# Reshaping a minibinder against archease

The starting design is a 68-residue minibinder with two helices, both lying against strands and loops of an Amycolatopsis archease.

Target sequence: MTTRDAGRISRARGGDGRRAPVHRADLRIEAWGPTREACFAEAVRALVDSFVRRTLPVPASTVSYEVIGAGDAALLVSVLGEVITRIRRRNEVPVVTEVTATPGGVLLRCEVLDTGAVLSSGVLPKGISRPRARIGPTENGWFCSVRVDV

Starting binder: PSLRERIYRRLKRKLRDAMFESYDEFVDELEEDGDESDEDEDEKFRKWLMRMSKEYMREIEEELAALQ

Here is the predicted structure of the unmutated complex.
């Protein structure tokens, strides 16, 4: 049974309080999953959880799309970048995400709500900060981390 | 699920959470160094990941062995 706690959001604590002296702090998304694709899905969930407080009890729509990319870190950046674009430009908030591998990258299958059906914190993700995603396998699964500009 | 399986799942979650906490320290150390190249940070990350994986697997095996 997959736990809903496989991903989390944290903010880097600055040693002297200067982690982001001018900017509001970037969010750091960290996720784990038993496969690379599960780790991607948990990263998407953590991203959405960063700004969604509640959803209205309305039916979700299903969308599917492929994200192309070579290299696990670049692919993770592209996945989250595409999700952010769809949130901001198409009003698609993924409340359930499944990820499967394809020859060219991954396929995302999402159940989405319109942003109008979502009570948000008011601070939507804008993009990926420093395209420096970190991702790799462990003996027990996969770990990933990425910084998101809010 | 059996008692052993439930204990194993709990240990895995605990060690996964400890990995997240260790990663916070790792990131803090990288930010203190400031001037590292991207390649150096990638190599440090791979080493951290390998070390954490080995330590967590060893701890899980030790805990499970102690139940025998």
């Amino acid at each position: 049974m997959t736990t809903r706690d496989a991903g989390r959001i944290s903010r880097a604590r600055g040693g002297d309080g200067r982690r982001a002296p001018v900017h509001r702090a970037d969010l750091r998304i960290e996720a784990w999953g038993p496969t690379r694709e599960a780790c991607f899905a948990e990263a998407v969930r953590a991203l959405v959880d960063s700004f969604v407080r509640r959803t209205l009890p309305v039916p979700a729509s299903t969308v599917s799309y492929e994200v192309i990319g070579a290299g696990d870190a670049a692919l993770l950046v592209s996945v989250l970048g595409e999700v952010i674009t769809r949130i901001r430009r198409r009003n698609e908030v993924p409340v359930v995400t499944e990820v499967t591998a394809t020859p060219g990258g991954v396929l995302l299958r999402c159940e989405v709500l319109d942003t109008g059906a979502v009570l948000s914190s008011g601070v939507l993700p804008k993009g990926i900060s420093r395209p420096r995603a970190r991702i790799g396998p462990t003996e027990n699964g996969w770990f990933c981390s990425v910084r998101v500009d809010v | 699920p059996s008692l052993r399986e439930r204990i194993y799942r709990r240990l895995k979650r605990k060690l996964r959470d400890a990995m997240f906490e260790s990663y916070d320290e790792f990131v803090d150390e990288l930010e203190e160094d400031g001037d590292e190249s991207d390649e150096d940070e990638d190599e440090k990350f791979r080493k951290w990941l390998m070390r954490m994986s080995k330590e967590y697997m060893r701890e899980i095996e030790e805990e499970l062995a102690a139940l025998q």

Binder residues Met19, Phe20, Tyr23, Phe45 and Trp48 gather around the target's Phe143, while nearby acidic side chains pair with target arginines. All structures and mutation effects here come from computed predictions of the interface, not from measurements.

Each variant is built on and compared with the incumbent, the best design so far. Mutations always belong to the binder.

## Asp33Glu/Tyr56Glu

Q: Neither Asp33, in the binder's loop, nor Tyr56, in helix 2, steadily contacts the target. Should I expect Asp33Glu/Tyr56Glu to leave binding intact, or change it?

A: Expect a change for the worse. The variant cannot be placed reliably, and the contacts do not explain why. The starting design stays.

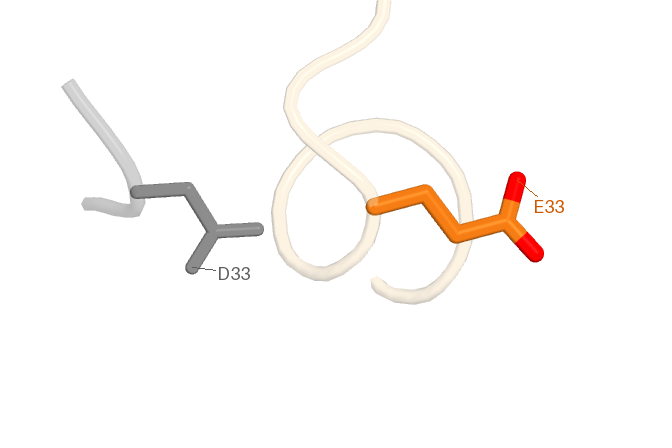
Asp33Glu, with no target residue close enough to draw; close-ups show old side chains in gray, new ones in orange and target residues in blue. The close-ups each come from a single predicted structure, whose polar contacts are dashed; the text counts only contacts that most of the models share.

## Val27Tyr/Leu49Asp

Q: Val27 in helix 1 rests against target Arg28, and Leu49 in helix 2 against target Gly136 and Thr138. Does Val27Tyr/Leu49Asp raise, lower or preserve predicted binding?

A: It lowers it, leaving the pose uncertain. Burying aspartate's charge where leucine fits could be costly, though the bulkier Tyr27 may contribute.

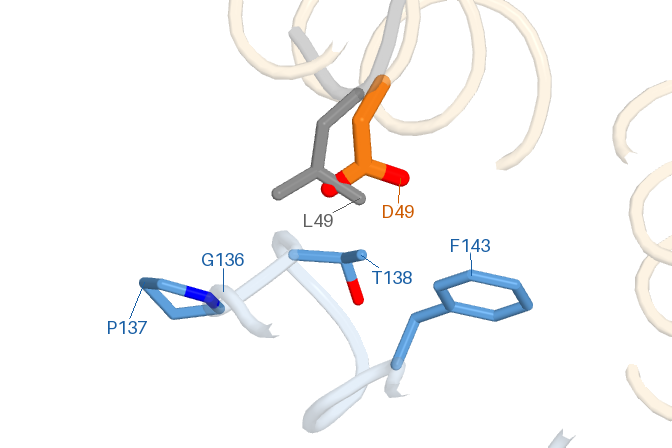
Leu49Asp beside target Gly136, Pro137, Thr138 and Phe143.

## Glu21Ser/Glu31Ala

Q: In helix 1, Glu21 grazes target Arg8 and Glu31 forms a salt bridge with target Arg147. How does Glu21Ser/Glu31Ala change predicted affinity?

A: It probably lowers it, and no dependable pose emerges. Removing negative charge may weaken attraction to this arginine-rich surface.

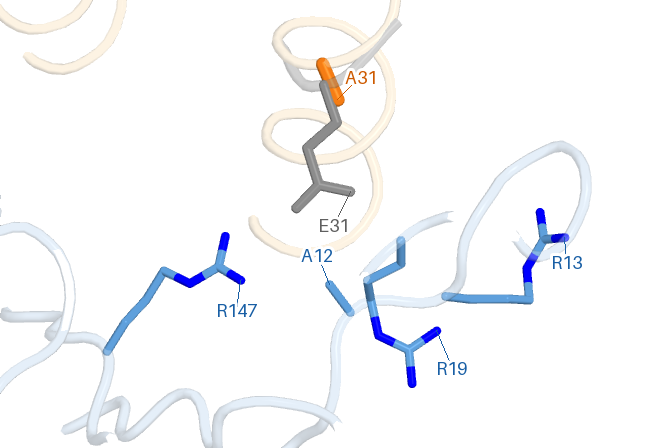
Glu31Ala near target Arg13, Arg19 and Arg147.

## Glu21Ile/Glu41Pro

Q: Glu21 only brushes target Arg8, while Glu41 in helix 2 pairs with target Arg134. Should I expect Glu21Ile/Glu41Pro to alter binding?

A: Yes, the prediction worsens and the placement becomes doubtful. Both acids are gone, and proline, lacking a backbone hydrogen bond donor, may also distort the helix.

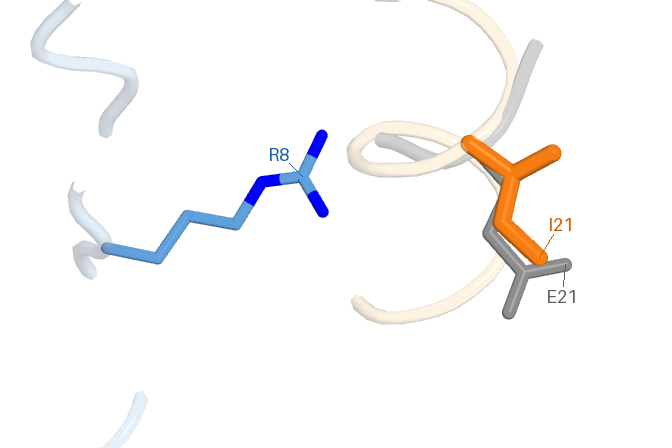
Glu21Ile beside target Arg8.

## Phe20Ile/Asp24Glu

Q: In helix 1, Phe20 lies against target Arg8, Glu30, Ala31 and Phe143. Asp24 bridges to target Arg8 and Arg28, close to the like-charged Glu30. Does Phe20Ile/Asp24Glu raise, lower or preserve predicted binding?

A: It lowers it, with no trustworthy pose. Isoleucine may fill the ring's space poorly, or the longer acid may misplace its charge.

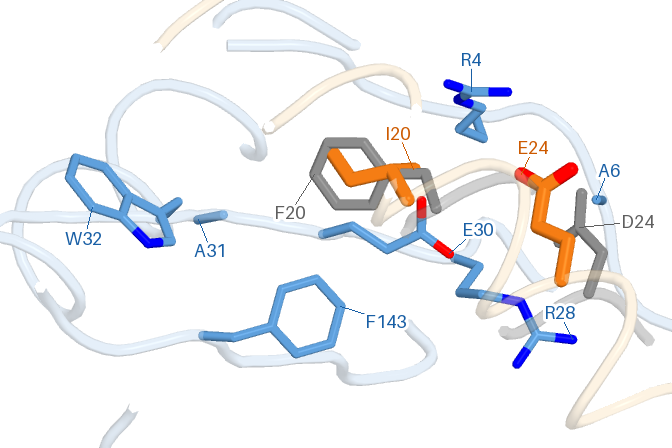
Phe20Ile/Asp24Glu near target Arg28, Glu30, Ala31 and Phe143.

## Leu30Val/Phe45Tyr

Q: Leu30 in helix 1 skims target Arg134, and Phe45 in helix 2 nestles against target Arg134, Ile135 and Phe143. How does Leu30Val/Phe45Tyr change predicted affinity?

A: It probably lowers it, and the binding position is unresolved. Position 45 may be closely fitted to phenylalanine, although valine's weaker preference for helices could also matter.

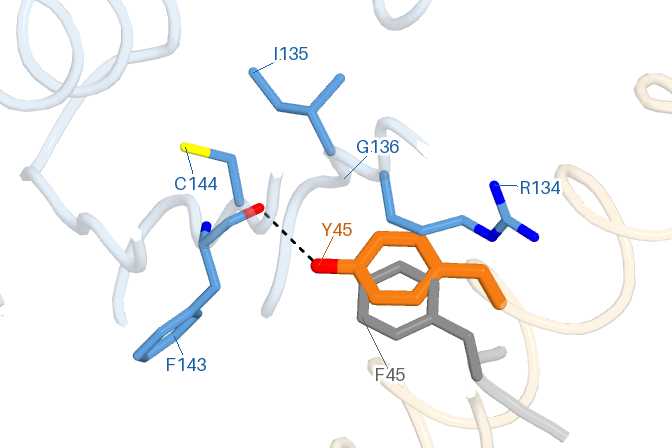
Phe45Tyr beside target Arg134, Ile135 and Phe143.

## Lys12Thr/Asp38Trp

Q: Lys12 in helix 1 touches target Asn140. Asp38 in helix 2 holds target Arg132 through a salt bridge and a backbone hydrogen bond. Should I expect Lys12Thr/Asp38Trp to alter binding?

A: Yes, predicted binding improves greatly, making this the incumbent. Thr12 meets target Trp32, and Trp38 lies against Arg132. Binder Met19, Phe20 and Tyr56 gain contacts with target Thr138, Trp32 and Asn140 respectively, while Tyr23 stops leaning on target Arg134. Tryptophan's broad ring plausibly suits arginine's flat, charged end, and the smaller threonine may let helix 1 settle. Neither mutation can take sole credit.

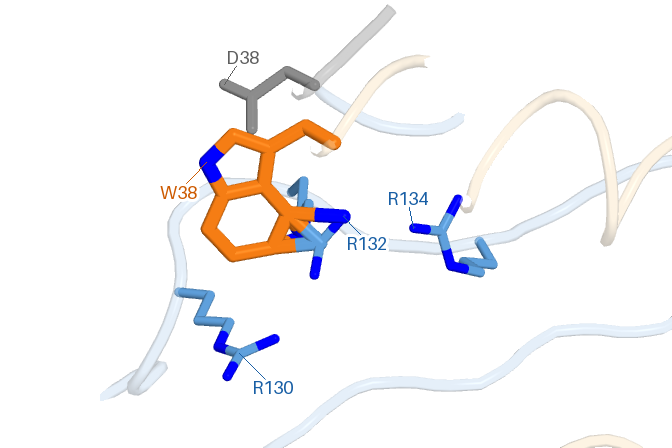
Asp38Trp near target Arg130, Arg132 and Arg134.

## Phe45Leu/Leu49Ala

Q: Phe45 and Leu49 together cover the target from Arg134 to Thr138, with Phe45 also reaching Phe143. Does Phe45Leu/Leu49Ala raise, lower or preserve predicted binding?

A: It lowers it sharply, and the variant finds no convincing placement. Shrinking side chains on neighboring helical turns probably leaves a gap in the nonpolar contact surface.

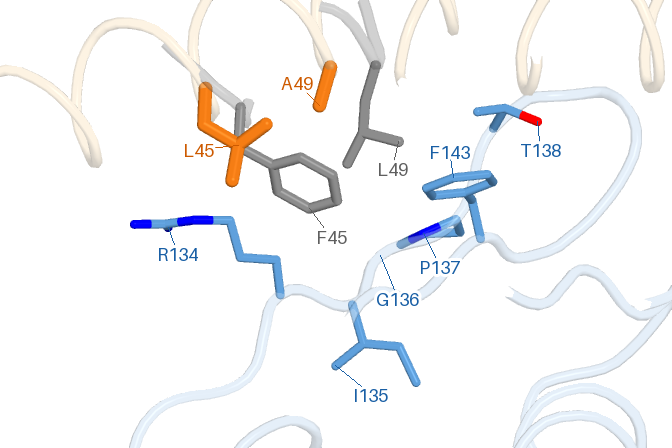
Phe45Leu/Leu49Ala against target Arg134, Ile135, Gly136, Thr138 and Phe143.

## Asp33Tyr/Tyr56Trp

Q: Asp33 has no steady target partner, but Tyr56 now touches target Glu139 and Asn140. How does Asp33Tyr/Tyr56Trp change predicted affinity?

A: It probably lowers it greatly, leaving the pose in doubt. Tryptophan may fit this target loop poorly, or aspartate may help shape the binder's own loop. The contacts cannot settle it.

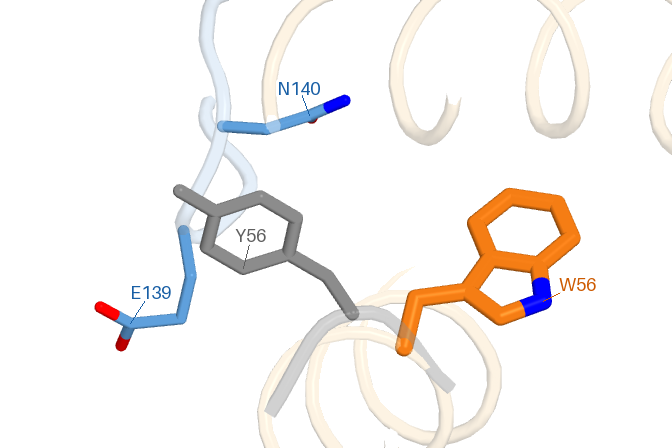
Tyr56Trp beside target Glu139 and Asn140.

## Asp28Glu/Met57Lys

Q: Asp28 in helix 1 forms a salt bridge with target Arg13, and Met57 in helix 2 touches target Glu139. Should I expect Asp28Glu/Met57Lys to alter binding?

A: Yes, the prediction improves, and both mutations are carried forward. Neither new residue makes a steady target contact, so the contacts do not explain the gain. Glutamate's greater preference for helices, or lysine's attraction to the acidic Glu139, might help.

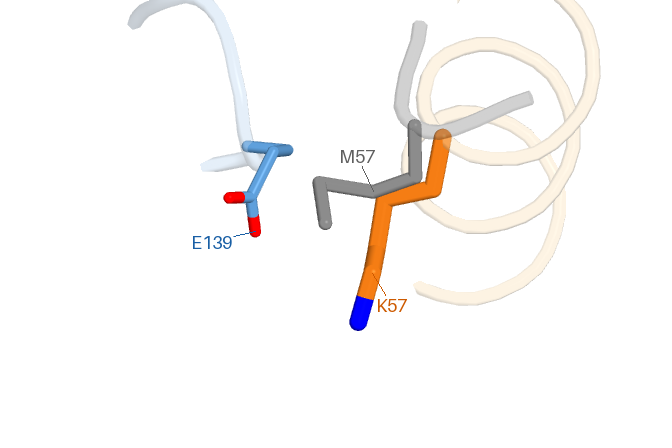
Met57Lys near target Glu139.

## Trp38Phe/Leu49Tyr

Q: Trp38 rests on target Arg132, and Leu49 on target Gly136 and Thr138. Does Trp38Phe/Leu49Tyr raise, lower or preserve predicted binding?

A: It lowers it steeply, with no reliable pose. Phenylalanine offers arginine less surface, and tyrosine may crowd the target strand. Since aspartate and alanine at 49 also appear in losing variants, leucine's size and nonpolar character may both matter.

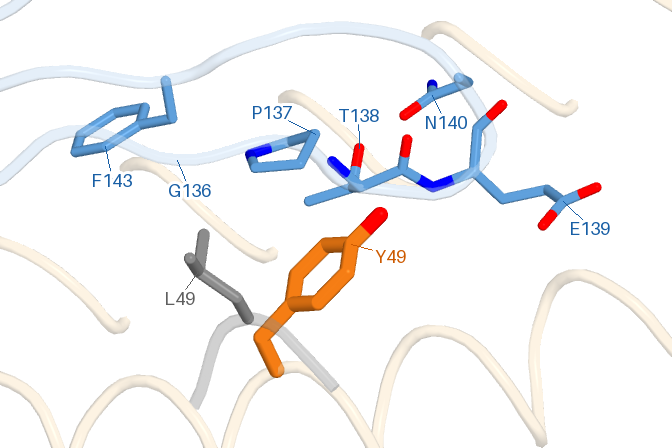
Leu49Tyr near target Gly136, Pro137, Thr138 and Phe143.

## Leu15Met/Arg16Tyr

Q: In helix 1, Leu15 grazes target Asn140. Arg16 lies against target Trp32, near the like-charged Arg4. How does Leu15Met/Arg16Tyr change predicted affinity?

A: It probably raises it, and this variant becomes the incumbent. Met15 still just brushes Asn140, whereas Tyr16 contacts target Trp32, Thr138 and Phe143 and hydrogen-bonds to Thr138 and Asn140. An uncharged ring with a hydroxyl seems suited to this mixed aromatic and polar patch, though its effect is not isolated.

The pose also shifts. Binder Tyr8 gains a hydrogen bond to target Asn140, binder Arg13 reaches target Trp32, and Trp38 reaches target Ala73. Met19 leaves target Thr138, and Tyr23 loses its contact with target Glu30 and its hydrogen bond to Arg134.

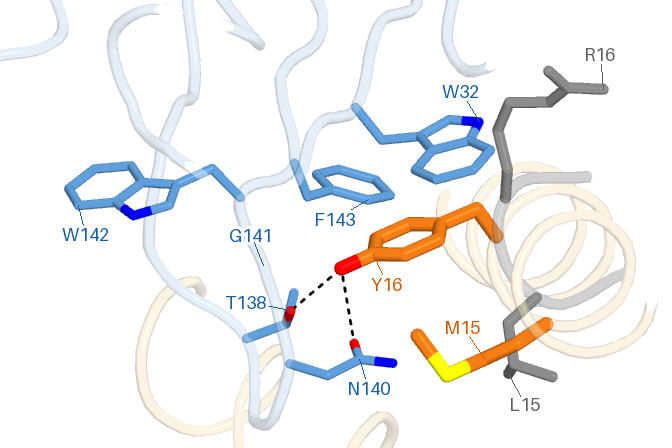
Leu15Met/Arg16Tyr near target Trp32, Thr138, Asn140 and Phe143.

## Val27Glu/Glu62Lys

Q: In the incumbent, neither Val27 nor Glu62, late in helix 2, steadily touches the target. Should I expect Val27Glu/Glu62Lys to leave binding intact, or change it?

A: Expect it to stay about intact. Glu27 gains a salt bridge with target Arg28, and Lys62 makes no steady contact. Binder Lys57 loses the bridge it has by now formed with target Glu139, so the changes may cancel. The incumbent stays.

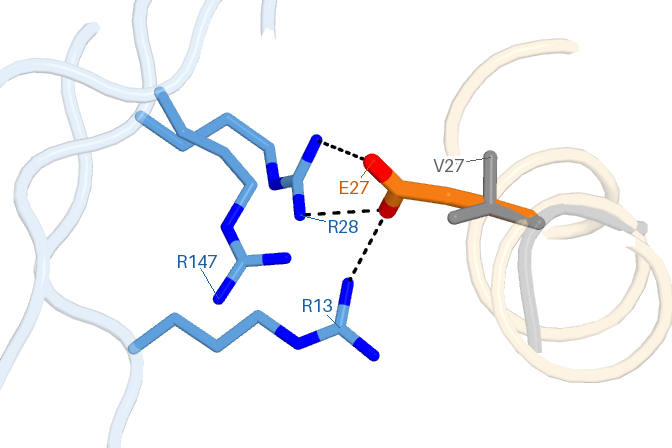
Val27Glu near target Arg13, Arg28 and Arg147.

## Trp38Asp/Glu41Ala

Q: Trp38 now lies against target Ala73 and Arg134, and Glu41 pairs with that same arginine. Does Trp38Asp/Glu41Ala raise, lower or preserve predicted binding?

A: It lowers it greatly. Asp38 restores the salt bridge with target Arg132, but Ala41 hardly reaches Arg134. The recovered bridge apparently cannot make up for losing both the ring and the acid around Arg134.

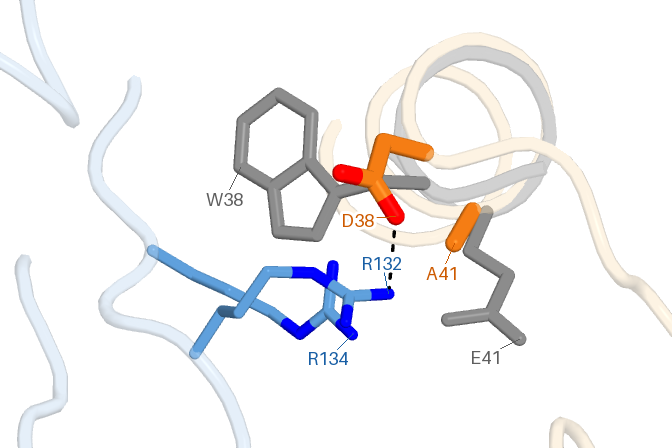
Trp38Asp/Glu41Ala beside target Arg132 and Arg134.

## Met19Leu/Lys57Ala

Q: Met19 in helix 1 touches target Phe143, and Lys57 forms a salt bridge with target Glu139. How does Met19Leu/Lys57Ala change predicted affinity?

A: It probably leaves it about unchanged, so the incumbent stays. Leu19 keeps the Phe143 contact, and Ala57 still touches Glu139. Binder Leu49 and Met50 gain contacts with target Thr138 and Pro137 respectively, while Ser53 stops resting on Glu139. Leucine seems an adequate nonpolar substitute, and the Lys57 bridge looks dispensable.

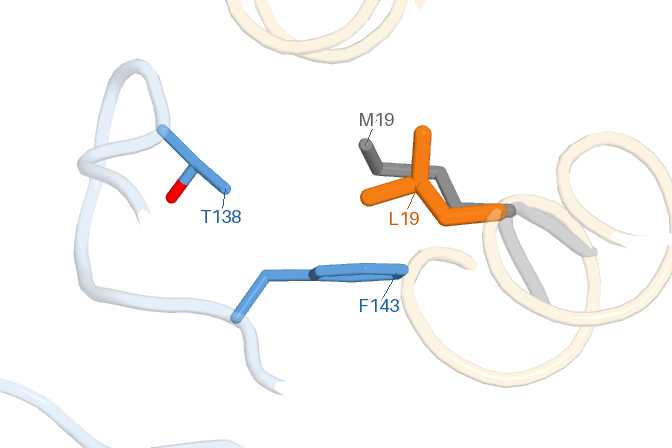
Met19Leu beside target Thr138 and Phe143.

## Tyr23Phe/Glu41Met

Q: Tyr23 in helix 1 sits against target Arg134, Phe143 and Ser145, while Glu41 bridges to Arg134. Should I expect Tyr23Phe/Glu41Met to alter binding?

A: Yes, the prediction is far worse and the pose uncertain. Losing the acid at 41 may be responsible, as with proline and alanine there. Tyrosine's hydroxyl could also matter, though it makes no hydrogen bond to the target in the incumbent.

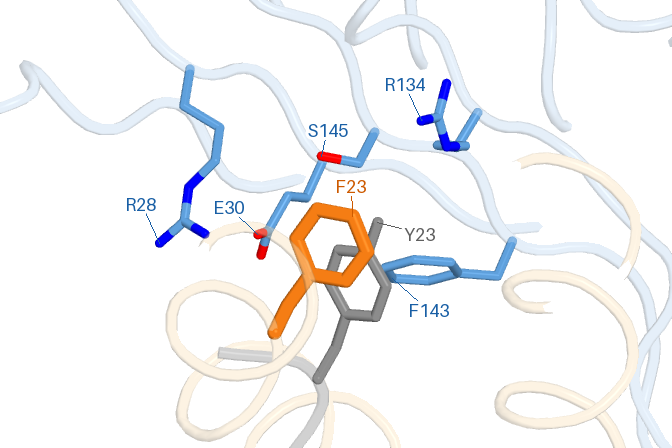
Tyr23Phe near target Arg134, Phe143 and Ser145.

## Asp17Gln/Tyr23Lys

Q: Asp17 in helix 1 pairs with target Arg13, and Tyr23 spans target Arg134, Phe143 and Ser145. Does Asp17Gln/Tyr23Lys raise, lower or preserve predicted binding?

A: It lowers it sharply, and no credible pose remains. Glutamine cannot keep the salt bridge, while lysine replaces a ring with a positive charge that Arg134 would likely repel.

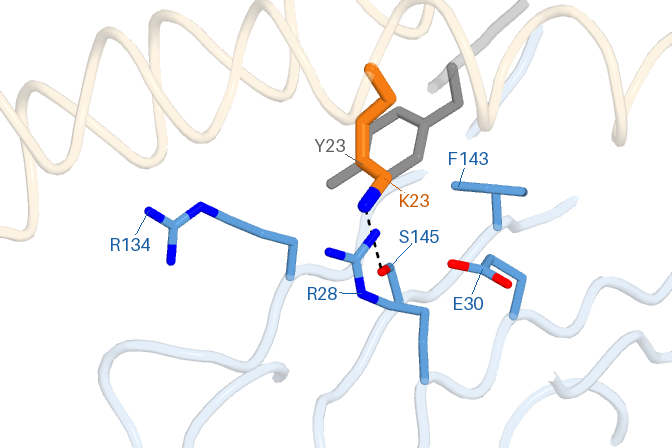
Tyr23Lys near target Glu30, Arg134, Phe143 and Ser145.

## Phe20Tyr/Tyr23Met

Q: Phe20 contacts target Arg13, Glu30, Ala31 and Phe143, while Tyr23 covers target Arg134, Phe143 and Ser145. How does Phe20Tyr/Tyr23Met change predicted affinity?

A: It probably lowers it greatly. Tyr20 leaves Phe143 to lie against target Arg11, Arg28 and Glu30, hydrogen-bonding to Arg28, and Met23 keeps only Phe143. Leu49 gains target Thr138, but binder Tyr8, Thr12 and Met19 lose their links to target Asn140, Trp32 and Phe143 respectively. The new hydrogen bond seems a poor trade for a loosened aromatic cluster.

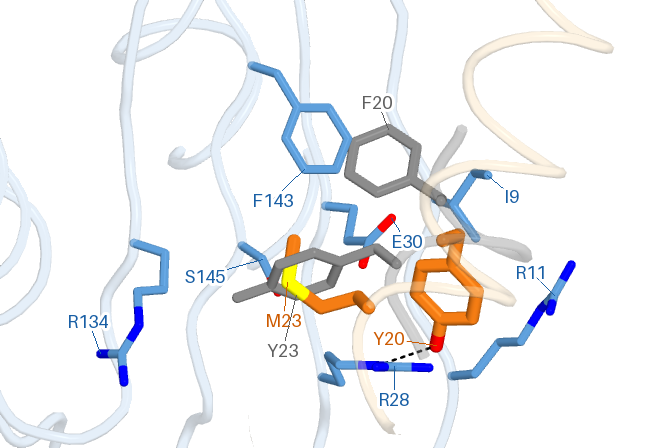
Phe20Tyr/Tyr23Met near target Arg11, Arg28, Glu30, Arg134 and Phe143.

## What the target wants

The best design overall carries Lys12Thr/Leu15Met/Arg16Tyr/Asp28Glu/Asp38Trp/Met57Lys. It has a confidently modelled interface and far better predicted binding than the start.

Final binder: PSLRERIYRRLTRKMYDAMFESYDEFVEELEEDGDESWEDEDEKFRKWLMRMSKEYKREIEEELAALQ

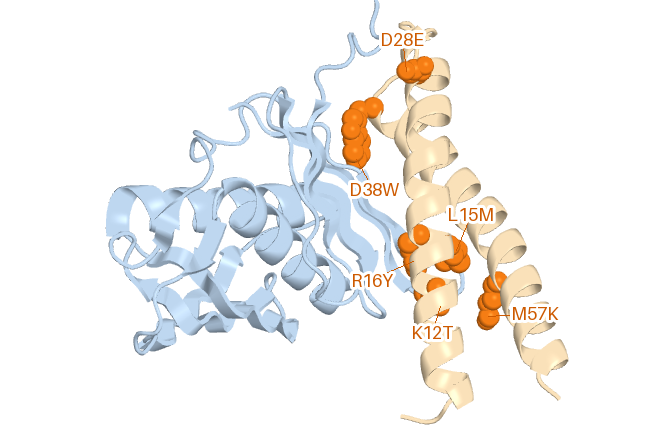
The final complex, with the target pale blue, the binder pale orange and side chains that differ from the start as orange spheres.

The predictions favor a nonpolar, largely aromatic cluster around target Phe143: binder Phe20, Tyr23, Phe45, Trp48 and Leu49, with methionine or leucine at 19. Beside it, they favor Thr12 against target Trp32, and Tyr16, which combines ring contacts with hydrogen bonds to target Thr138 and Asn140.

For the target's arginines, they favor Trp38 and the acidic Glu41 at Arg134, joined there by Asp42. Binder Asp17 and Asp24 supply further acids, facing target Arg13, Arg11 and Arg28. Peripheral salt bridges from positions 27 and 57 appear optional.

The predictions argue against resizing or charging the cluster's side chains, adding hydroxyls at 20 or 45, and removing the acid at 41. Because mutations always come in pairs here, each single-position preference remains an inference.